Designing a nanobody against a DUF4265 domain-containing protein

The site on this DUF4265 domain-containing protein from Bacteroidota posed a mixed chemical problem. Its strands and loops displayed aromatic and aliphatic side chains, which gain from being buried, among charged and polar groups, which are costly to take out of water unless they meet a partner. A nanobody had to accommodate both kinds.

Target sequence: MEKQEVKIWVYDKREKSTTTFYVEQLSENKFRMTDNDLFNCRLTKGTEFETRINNDGHHEIIKIIKESDFITRRFFLSPQYKESDYRVLGDELMNRGGFWQVDFGGIATVNIPKNFEFDVDQVMKELDLNLTEIID

Starting nanobody: EVQLVESGGGLVQPGGSLTLSCAASGFTFSSSIMAWYRQAPGKKRELVAGVFSNGNAEYMDSVKGRFTISRDNAKNSVYLQMNSLRAEDTAVYYCAALVRTIDPPGAAYWGQGTLVTVSS

Computed backbone of the complex, before any changes:
């Protein structure tokens, strides 16, 4: 089966709310994150999960079936930083098989392939990006 | 309509303390990520502190040990306790909210700011 990105509606029991995910479909009820969830730190790029359909027709995540193959770090951004200010970091990561993502309101998420020799801290220092890391 | 209203700014002497408050409305506060930013004259706006929905907090290096961010989900409010204030802390302080939304699954909102002046 060809893998494709799909939009699914996901209900979160703890927050009693539904939101949309844009994910790679692996099978009828199994998906892989193609980006990072801003509000659920376990749902990072490459994480695979299984769902069931609830009574409202929405997906509910029932388990994580594969942890991400990336090391994931997250940072608060300043509003004066634009995506273009981070482009050098992002381009370098993407060229080496990594990923980066900036969300509304200023969170940057960086996905570094495991065993990847890329010093994110050194690059941020060289770019004068003084960012506060979010540690969960 | 989403609103973030800061208060508590003012003039204070070096070594003094202030508490900033941000009252939030128009979104689900308990699941949001809340933060304080500041902008001094002639400088870039910078993160001061952030707090996740579970209460975990992070601080910029220069304010660690002096400032405490906290949230009160019952009052839909976030606070910044600022102790041992220095002249370098003079800035307009902004409340920010990162809010889970349905589609797209996130949005950011900003307050109008409150001025803190630390001067002898």
């Amino acid at each position: 089966m060809e893998k494709q990105e799909v939009k699914i509606w996901v209900y979160d029991k703890r927050e009693k709310s539904t939101t949309t995910f844009y994910v790679e479909q692996l099978s009828e009820n199994k998906f892989r994150m193609t980006d990072n969830d801003l509000f659920n730190c376990r749902l990072t790029k490459g994480t695979e999960f299984e769902t069931r359909i609830n009574n409202d027709g929405h997906h509910e995540i029932i388990k994580i079936i594969k942890e991400s193959d990336f090391i994931t770090r997250r940072f608060f951004l300043s509003p004066q930083y634009k995506e273009s200010d981070y482009r050098v970091l992002g381009d370098e990561l993407m060229n080496r098989g990594g990923f980066w993502q900036v969300d509304f309101g200023g969170i940057a998420t960086v996905n570094i392939p495991k065993n990847f020799e890329f010093d994110v801290d050194q690059v941020m220092k060289e770019l004068d990006l003084n960012l506060t890391e979010i540690i969960d | 309509e989403v609103q973030l209203v800061e208060s508590g700014g003012g003039l204070v002497q070096p070594g003094g303390s202030l508490t900033l408050s941000c009252a939030a409305s128009g979104f689900t506060f308990s699941s949001s990520i809340m933060a304080w930013y500041r902008q001094a004259p002639g400088k870039k706006r910078e993160l001061v502190a952030g707090v996740f929905s579970n209460g975990n907090a992070e601080y910029m290096d220069s304010v660690k040990g002096r400032f405490t961010i906290s949230r009160d989900n019952a009052k839909n409010s976030v606070y910044l306790q600022m102790n041992s204030l220095r002249a370098e802390d003079t800035a307009v302080y902004y409340c920010a909210a990162l809010v889970r939304t349905i589609d797209p699954p996130g949005a950011a909102y900003w307050g109008q700011g409150t001025l803190v002046t630390v001067s002898s």

All structures and outcomes here were computed rather than measured, with each edit judged by how its predicted interface scored. Residues are numbered sequentially along each chain, not by an antibody scheme, and belong to the nanobody unless marked as the target's. Each mutant was made from, and compared with, the best design so far.

1. Changing glutamate 58 to histidine and glycine 106 to serine improved predicted binding, and both edits were kept. In CDR2, Glu58 had lain against target Ile134 and hydrogen-bonded to the backbone of target Ile135, whereas His58 rested on target Phe76 and Ile134. In CDR3, Ser106 settled against target Phe39, which glycine had only grazed. Either edit could have helped by covering nonpolar surface.

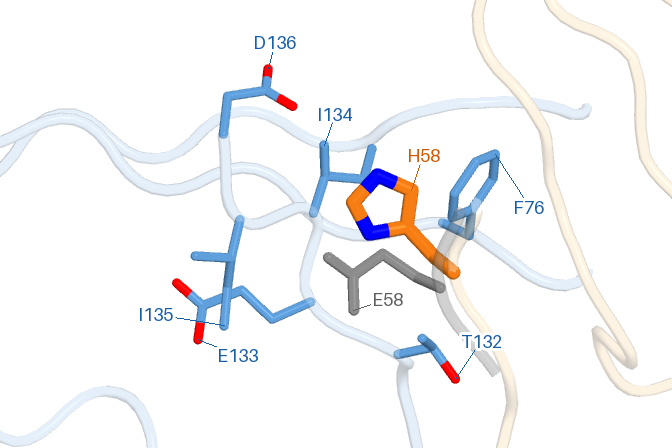
Glutamate 58 to histidine, with the old side chain in gray, the new one in orange, and target residues including Phe76, Ile134 and Ile135 in blue. Dashes in these pictures mark polar contacts in a single prediction; the text counts only contacts that most of the models share.

2. Serine 106 to phenylalanine with alanine 108 to serine was computed to be unfavorable. The two CDR3 positions still met target Phe39 and Phe104, respectively, but the large ring found no additional partner, and Ser108 lacked alanine's contact with target Gly105.

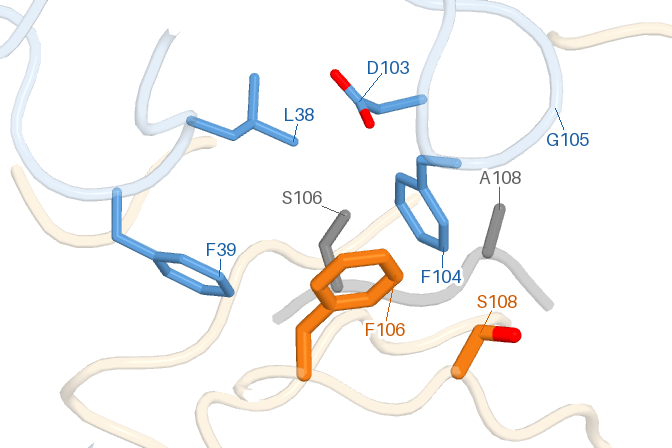
Serine 106 to phenylalanine and alanine 108 to serine, near target Phe39, Phe104 and Gly105.

3. Arginine 100 to asparagine with aspartate 103 to leucine greatly reduced predicted binding. In CDR3, Arg100 had formed salt bridges with target Glu15 and Asp37, while Asp103 had paired with target Lys7 and hydrogen-bonded to target Tyr22. The mutant could not be placed reliably on the target, plausibly because both complementary charges were gone.

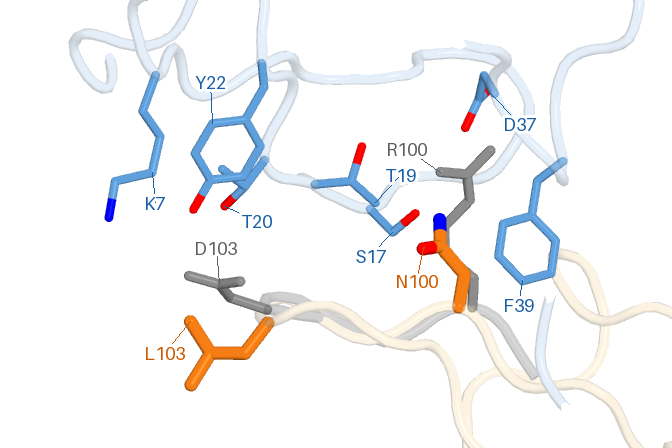
Arginine 100 to asparagine and aspartate 103 to leucine, with target Lys7, Tyr22, Asp37 and Phe39.

4. Arginine 100 to asparagine with serine 106 to alanine was far inferior by the score. The binding arrangement was again uncertain, although Asp103 remained. Alanine removed only a hydroxyl beside target Phe39, so losing arginine's charge and reach was the likelier cause.

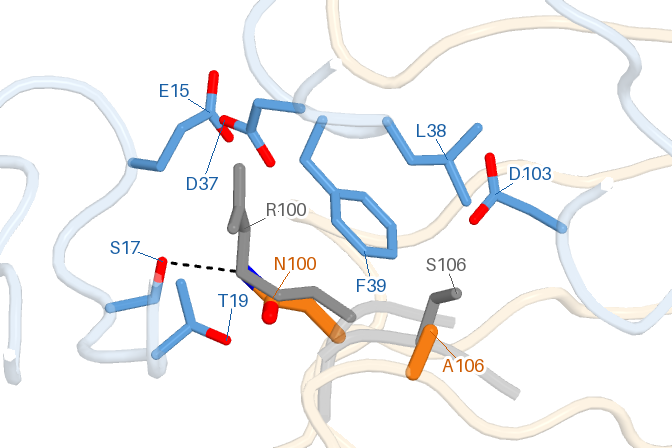
Arginine 100 to asparagine and serine 106 to alanine, with target Glu15, Asp37 and Phe39.

5. Valine 99 to phenylalanine with arginine 100 to methionine was computed to be strongly unfavorable, and no dependable complex emerged. Val99 had merely brushed target Phe39. Methionine is long and flexible like arginine but cannot form salt bridges, which suggested that length alone was insufficient, though the bulky Phe99 may also have interfered.

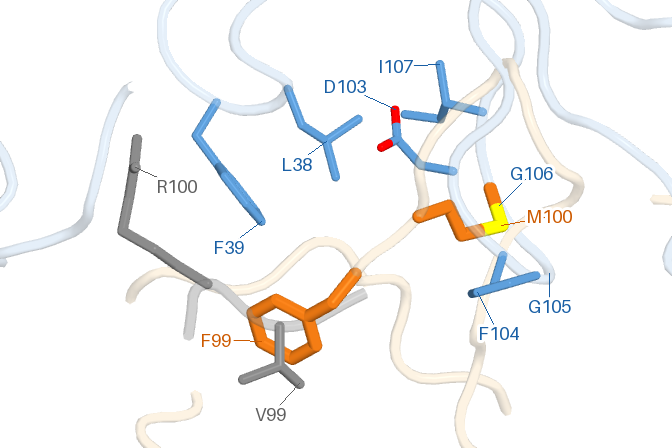
Valine 99 to phenylalanine and arginine 100 to methionine, overlaid on the earlier design's pose near target Phe39, Phe104 and Ile107.

6. Histidine 58 to phenylalanine with aspartate 103 to glutamate left predicted binding about unchanged, and the mutant was not adopted. Phe58 added target Ile107 to histidine's contacts. Glu103 kept the salt bridge to target Lys7 and gained a hydrogen bond to target Thr20, but the backbones of Thr101 and Ile102 lost theirs to target Thr19. Gains and losses may have cancelled.

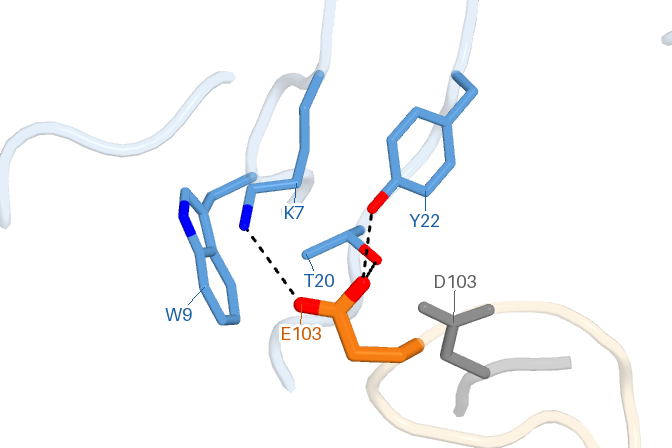
Aspartate 103 to glutamate, with target Lys7, Trp9, Thr20 and Tyr22.

7. With threonine 101 changed to tyrosine and isoleucine 102 to aspartate, predicted binding fell sharply. This stretch of CDR3 backbone had hydrogen-bonded to the target strand at Thr19 and Thr20, with Ile102 against target Trp9. The mutant had no trustworthy placement. A carboxylate would be expected to suit the tryptophan poorly, but its effect could not be separated from the tyrosine's.

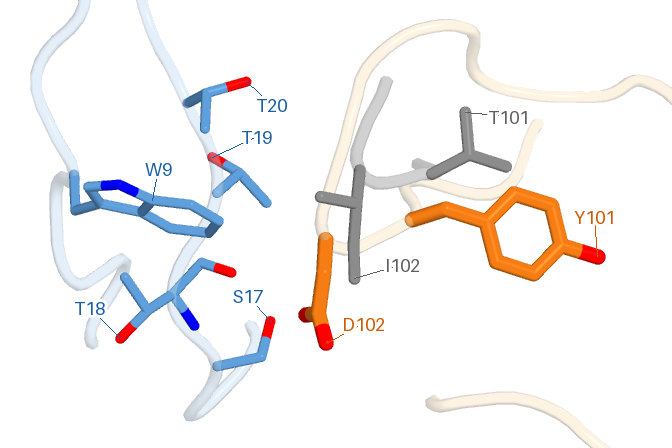
Threonine 101 to tyrosine and isoleucine 102 to aspartate, beside target Trp9, Thr19 and Thr20.

8. Asparagine 56 to serine with aspartate 103 to glutamate was superior by the score and became the best design so far. In CDR2, Ser56 hydrogen-bonded to target Asp136, which asparagine had scarcely contacted. Glu103 repeated the exchange seen in mutant 6, adding a bond to target Thr20 as the loop released target Thr19. The different outcomes suggested that Ser56 helped here, that Phe58 had hurt there, or both.

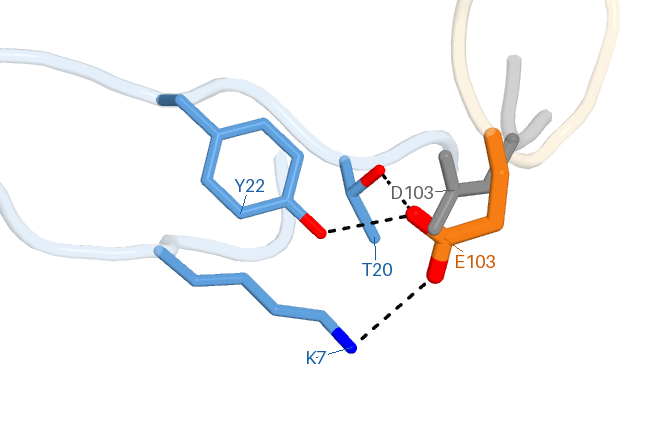
Aspartate 103 to glutamate, with target Lys7, Thr20 and Tyr22.

9. Histidine 58 to arginine with arginine 100 to glutamine was computed to be highly unfavorable, leaving the complex poorly defined. His58 had lain against target Phe76, Ile134 and Ile135, a nonpolar setting for a new charge. Neutral Gln100 could not replace the salt bridges to target Glu15 and Asp37, a probable cost shared with the earlier replacements of Arg100.

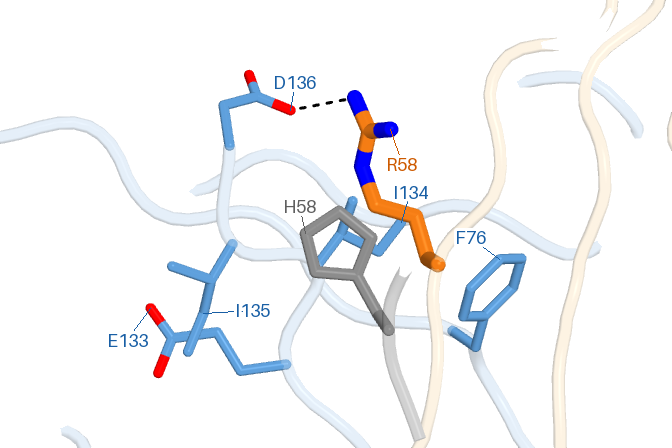
Histidine 58 to arginine, near target Phe76, Ile134, Ile135 and Asp136.

10. Isoleucine 33 to tryptophan with serine 56 to histidine greatly reduced predicted binding. In CDR1, Ile33 had rested on target Leu38 and Phe39. Trp33 hydrogen-bonded to the backbone of target Leu38 and touched target Phe39, Ile107 and Ile134, while His56 lost the bond to target Asp136. That loss, or crowding by the indole, may have outweighed the wider contact.

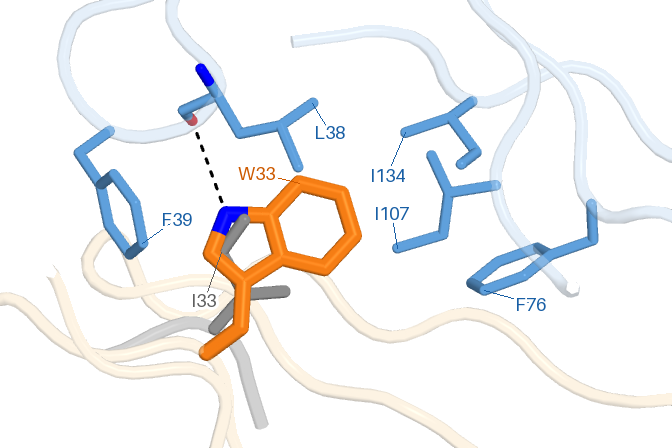
Isoleucine 33 to tryptophan, among target Leu38, Phe39, Ile107 and Ile134.

11. Asparagine 54 to serine with leucine 98 to tyrosine was computed to be favorable, and both edits were carried forward. Position 54 in CDR2 had no consistent target contact before or after. In CDR3, Tyr98 kept leucine's contact with target Ile107 and also reached target Phe104. Ser106 now met that ring too, and Phe52 met target Cys41. Fuller aromatic packing was the likelier explanation, although the tyrosine was never tested alone.

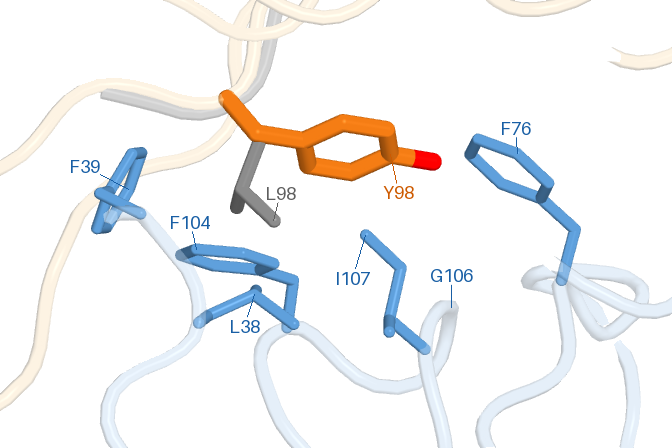
Leucine 98 to tyrosine, with target Phe39, Phe76, Phe104 and Ile107.

12. Isoleucine 102 to asparagine with glutamate 103 to threonine was inferior by the score. Asn102 lost the contact with target Trp9 and the backbone pairing with target Thr20. The short, neutral Thr103 engaged neither Lys7 nor Tyr22 of the target, so this part of CDR3 appeared to have lost both its nonpolar and its charged anchor.

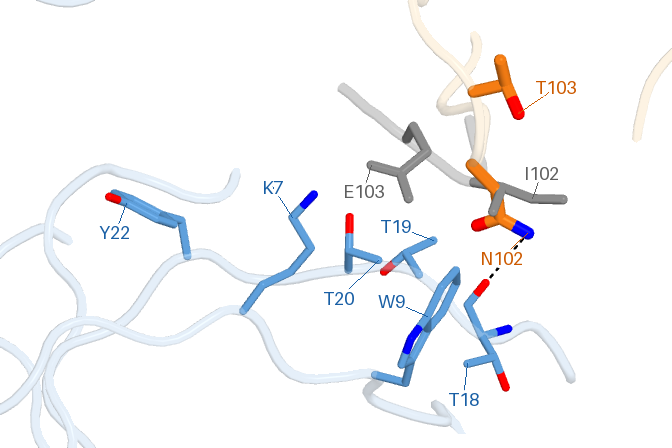
Isoleucine 102 to asparagine and glutamate 103 to threonine, with target Lys7, Trp9, Thr20 and Tyr22.

13. After isoleucine 33 was changed to methionine and valine 99 to phenylalanine, predicted binding was much reduced. Met33 kept target Leu38 but lost target Phe39, and Phe99 only skimmed the target. Phe52 also came away from target Cys41 and Phe76. The compact, branched originals may have supported the surrounding packing better.

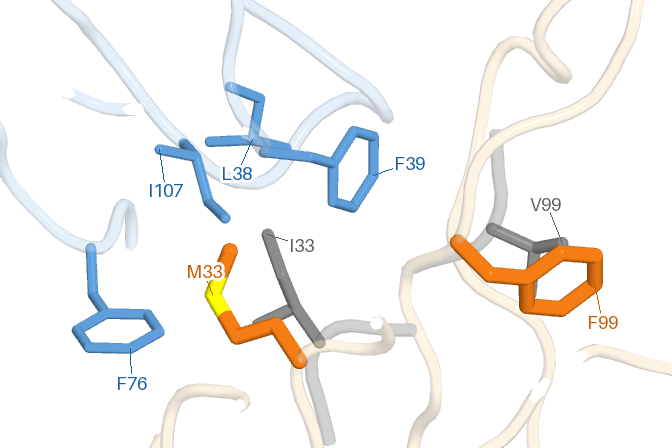
Isoleucine 33 to methionine and valine 99 to phenylalanine, near target Leu38, Phe39 and Phe76.

14. Glutamate 103 to leucine with serine 106 to methionine was computed to be very unfavorable. Leu103 gave up the salt bridge to target Lys7 and the hydrogen bonds to target Thr20 and Tyr22, and Ile102 lost its pairing with the target backbone. Met106 added contact with target Leu38, apparently too little to replace this polar network.

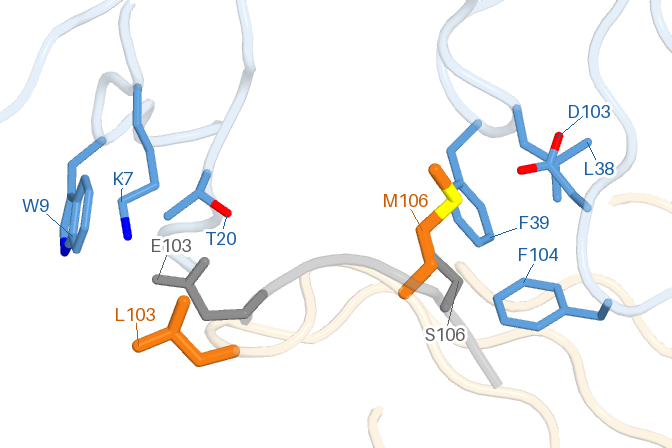
Glutamate 103 to leucine and serine 106 to methionine, with target Lys7, Thr20, Leu38 and Phe39.

15. Tyrosine 98 to serine with proline 104 to serine reduced predicted binding. Ser98 still touched target Phe104 but not target Ile107, and Ser104 traded proline's contact with target Tyr22 for a backbone hydrogen bond to target Thr19. The nanobody shifted, perhaps to fill the space left by the tyrosine, and lost framework contacts with target Pro79, Gln80 and Tyr81.

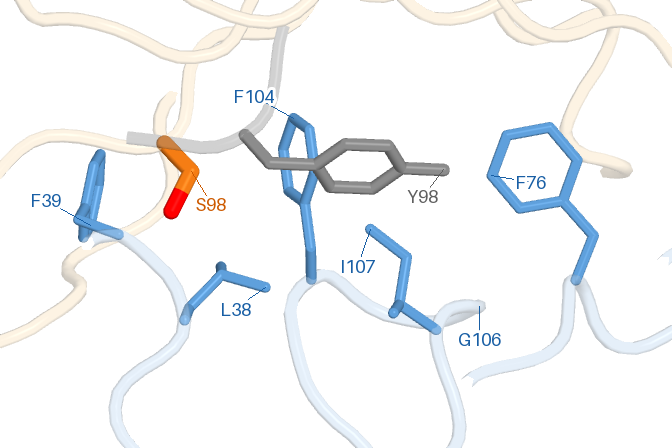
Tyrosine 98 to serine, with target Phe39, Phe104 and Ile107.

16. Tyrosine 59 to glutamate with proline 104 to isoleucine proved far inferior by the score. Position 59 in CDR2 only grazed target Thr132 in either form. Ile104 lost the contact with target Tyr22, and framework Arg45 parted from target Ser78 and Pro79. Proline's rigidity may have mattered, but the local contacts did not explain so large a drop.

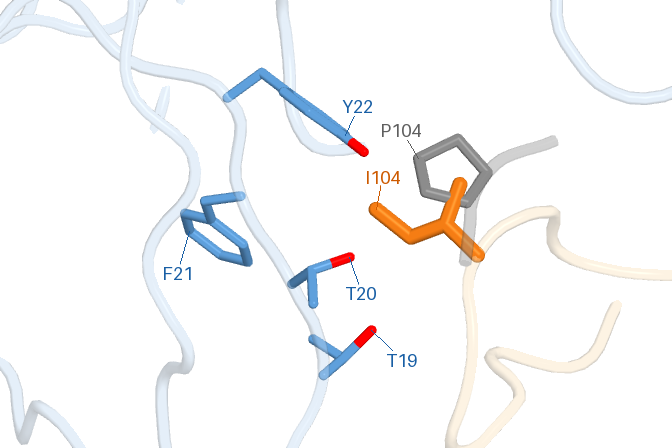
Proline 104 to isoleucine, beside target Thr19, Thr20, Phe21 and Tyr22.

17. Histidine 58 to phenylalanine with alanine 108 to tyrosine sharply reduced predicted binding. Phe58 reached target Phe76 and Ile107 but could not keep the hydrogen bond that His58 by now made to the backbone of target Ile135. Tyr108 added bonds to the target backbone at Phe104 and Gly105, yet framework Lys44 and Arg45 lost contacts with target Ser78, Pro79 and Tyr81. The local gains may have come at the expense of the overall fit.

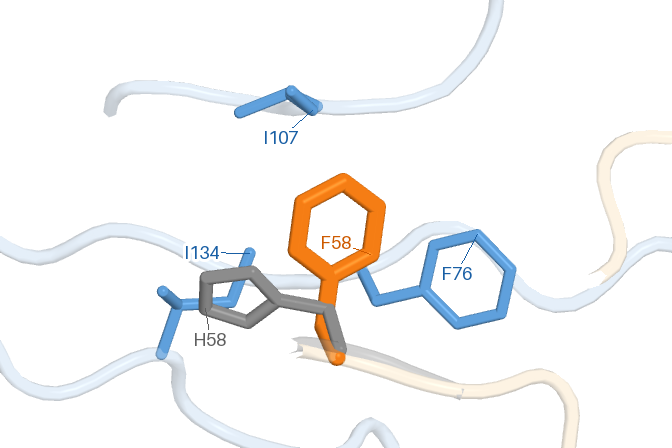
Histidine 58 to phenylalanine, with the old binder overlaid on the new pose near target Phe76, Ile107 and Ile134.

18. Isoleucine 102 to valine with glutamate 103 to aspartate was computed to be unfavorable. Each side chain lost just one carbon, yet their steady contacts with target Lys7, Trp9, Thr20 and Tyr22 disappeared. Aspartate had reached target Lys7 in earlier designs containing Ile102, so the valine, or the combined shortening, was the more probable cause.

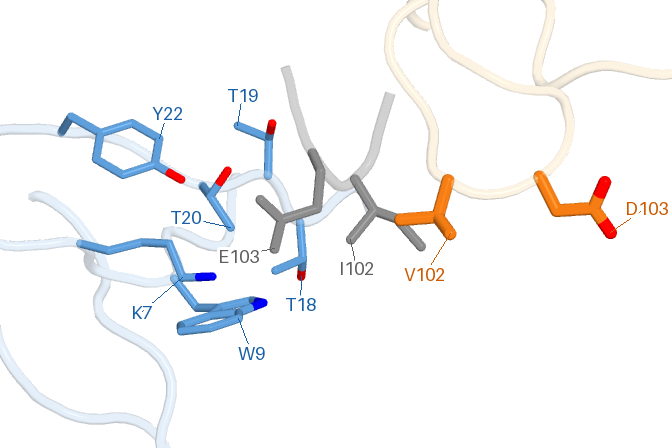
Isoleucine 102 to valine and glutamate 103 to aspartate, with target Lys7, Trp9, Thr20 and Tyr22.

The best design overall was mutant 11, which carried the new residues Ser54, Ser56, His58, Tyr98, Glu103 and Ser106. It was far superior to the start by the score, and its interface was predicted with confidence.

Final nanobody: EVQLVESGGGLVQPGGSLTLSCAASGFTFSSSIMAWYRQAPGKKRELVAGVFSSGSAHYMDSVKGRFTISRDNAKNSVYLQMNSLRAEDTAVYYCAAYVRTIEPPSAAYWGQGTLVTVSS

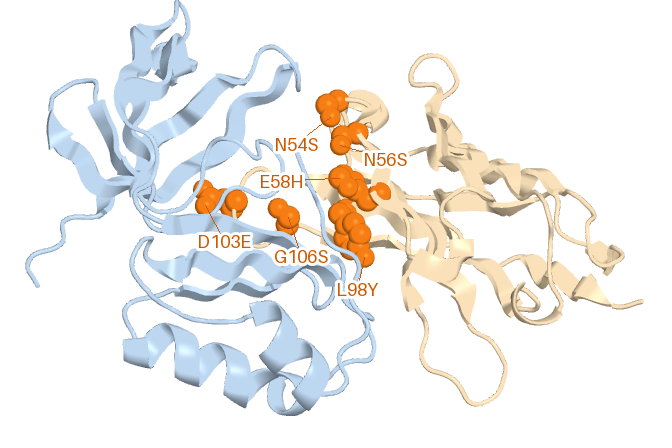
The final complex, with the target in pale blue, the nanobody in pale orange and the side chains that differ from the start as orange spheres.

The predictions favored a binder whose CDR3 matched the target's charges, with arginine at 100 for target Glu15 and Asp37 and a carboxylate at 103 for target Lys7 and Tyr22. Between them they favored isoleucine at 102, resting on target Trp9 while its backbone paired with target Thr20. The preferred cover for the nonpolar surface was an aromatic residue at 98 against target Phe104 and Ile107, a branched aliphatic one at 33 against target Leu38 and Phe39, and small side chains at 106 and 108. In CDR2, the favored design offered a small hydrogen-bond donor at 56 to target Asp136 and a polar ring at 58 to target Ile134 and Ile135, while its framework lay along target residues 78 to 81.

Because the edits came in pairs, these assignments remained inferences. On that evidence, the changes to avoid were neutralizing 100 or 103, making 102 shorter or polar, replacing Pro104, and adding bulk at 33, 99, 106 or 108, even where the larger side chain made new contacts.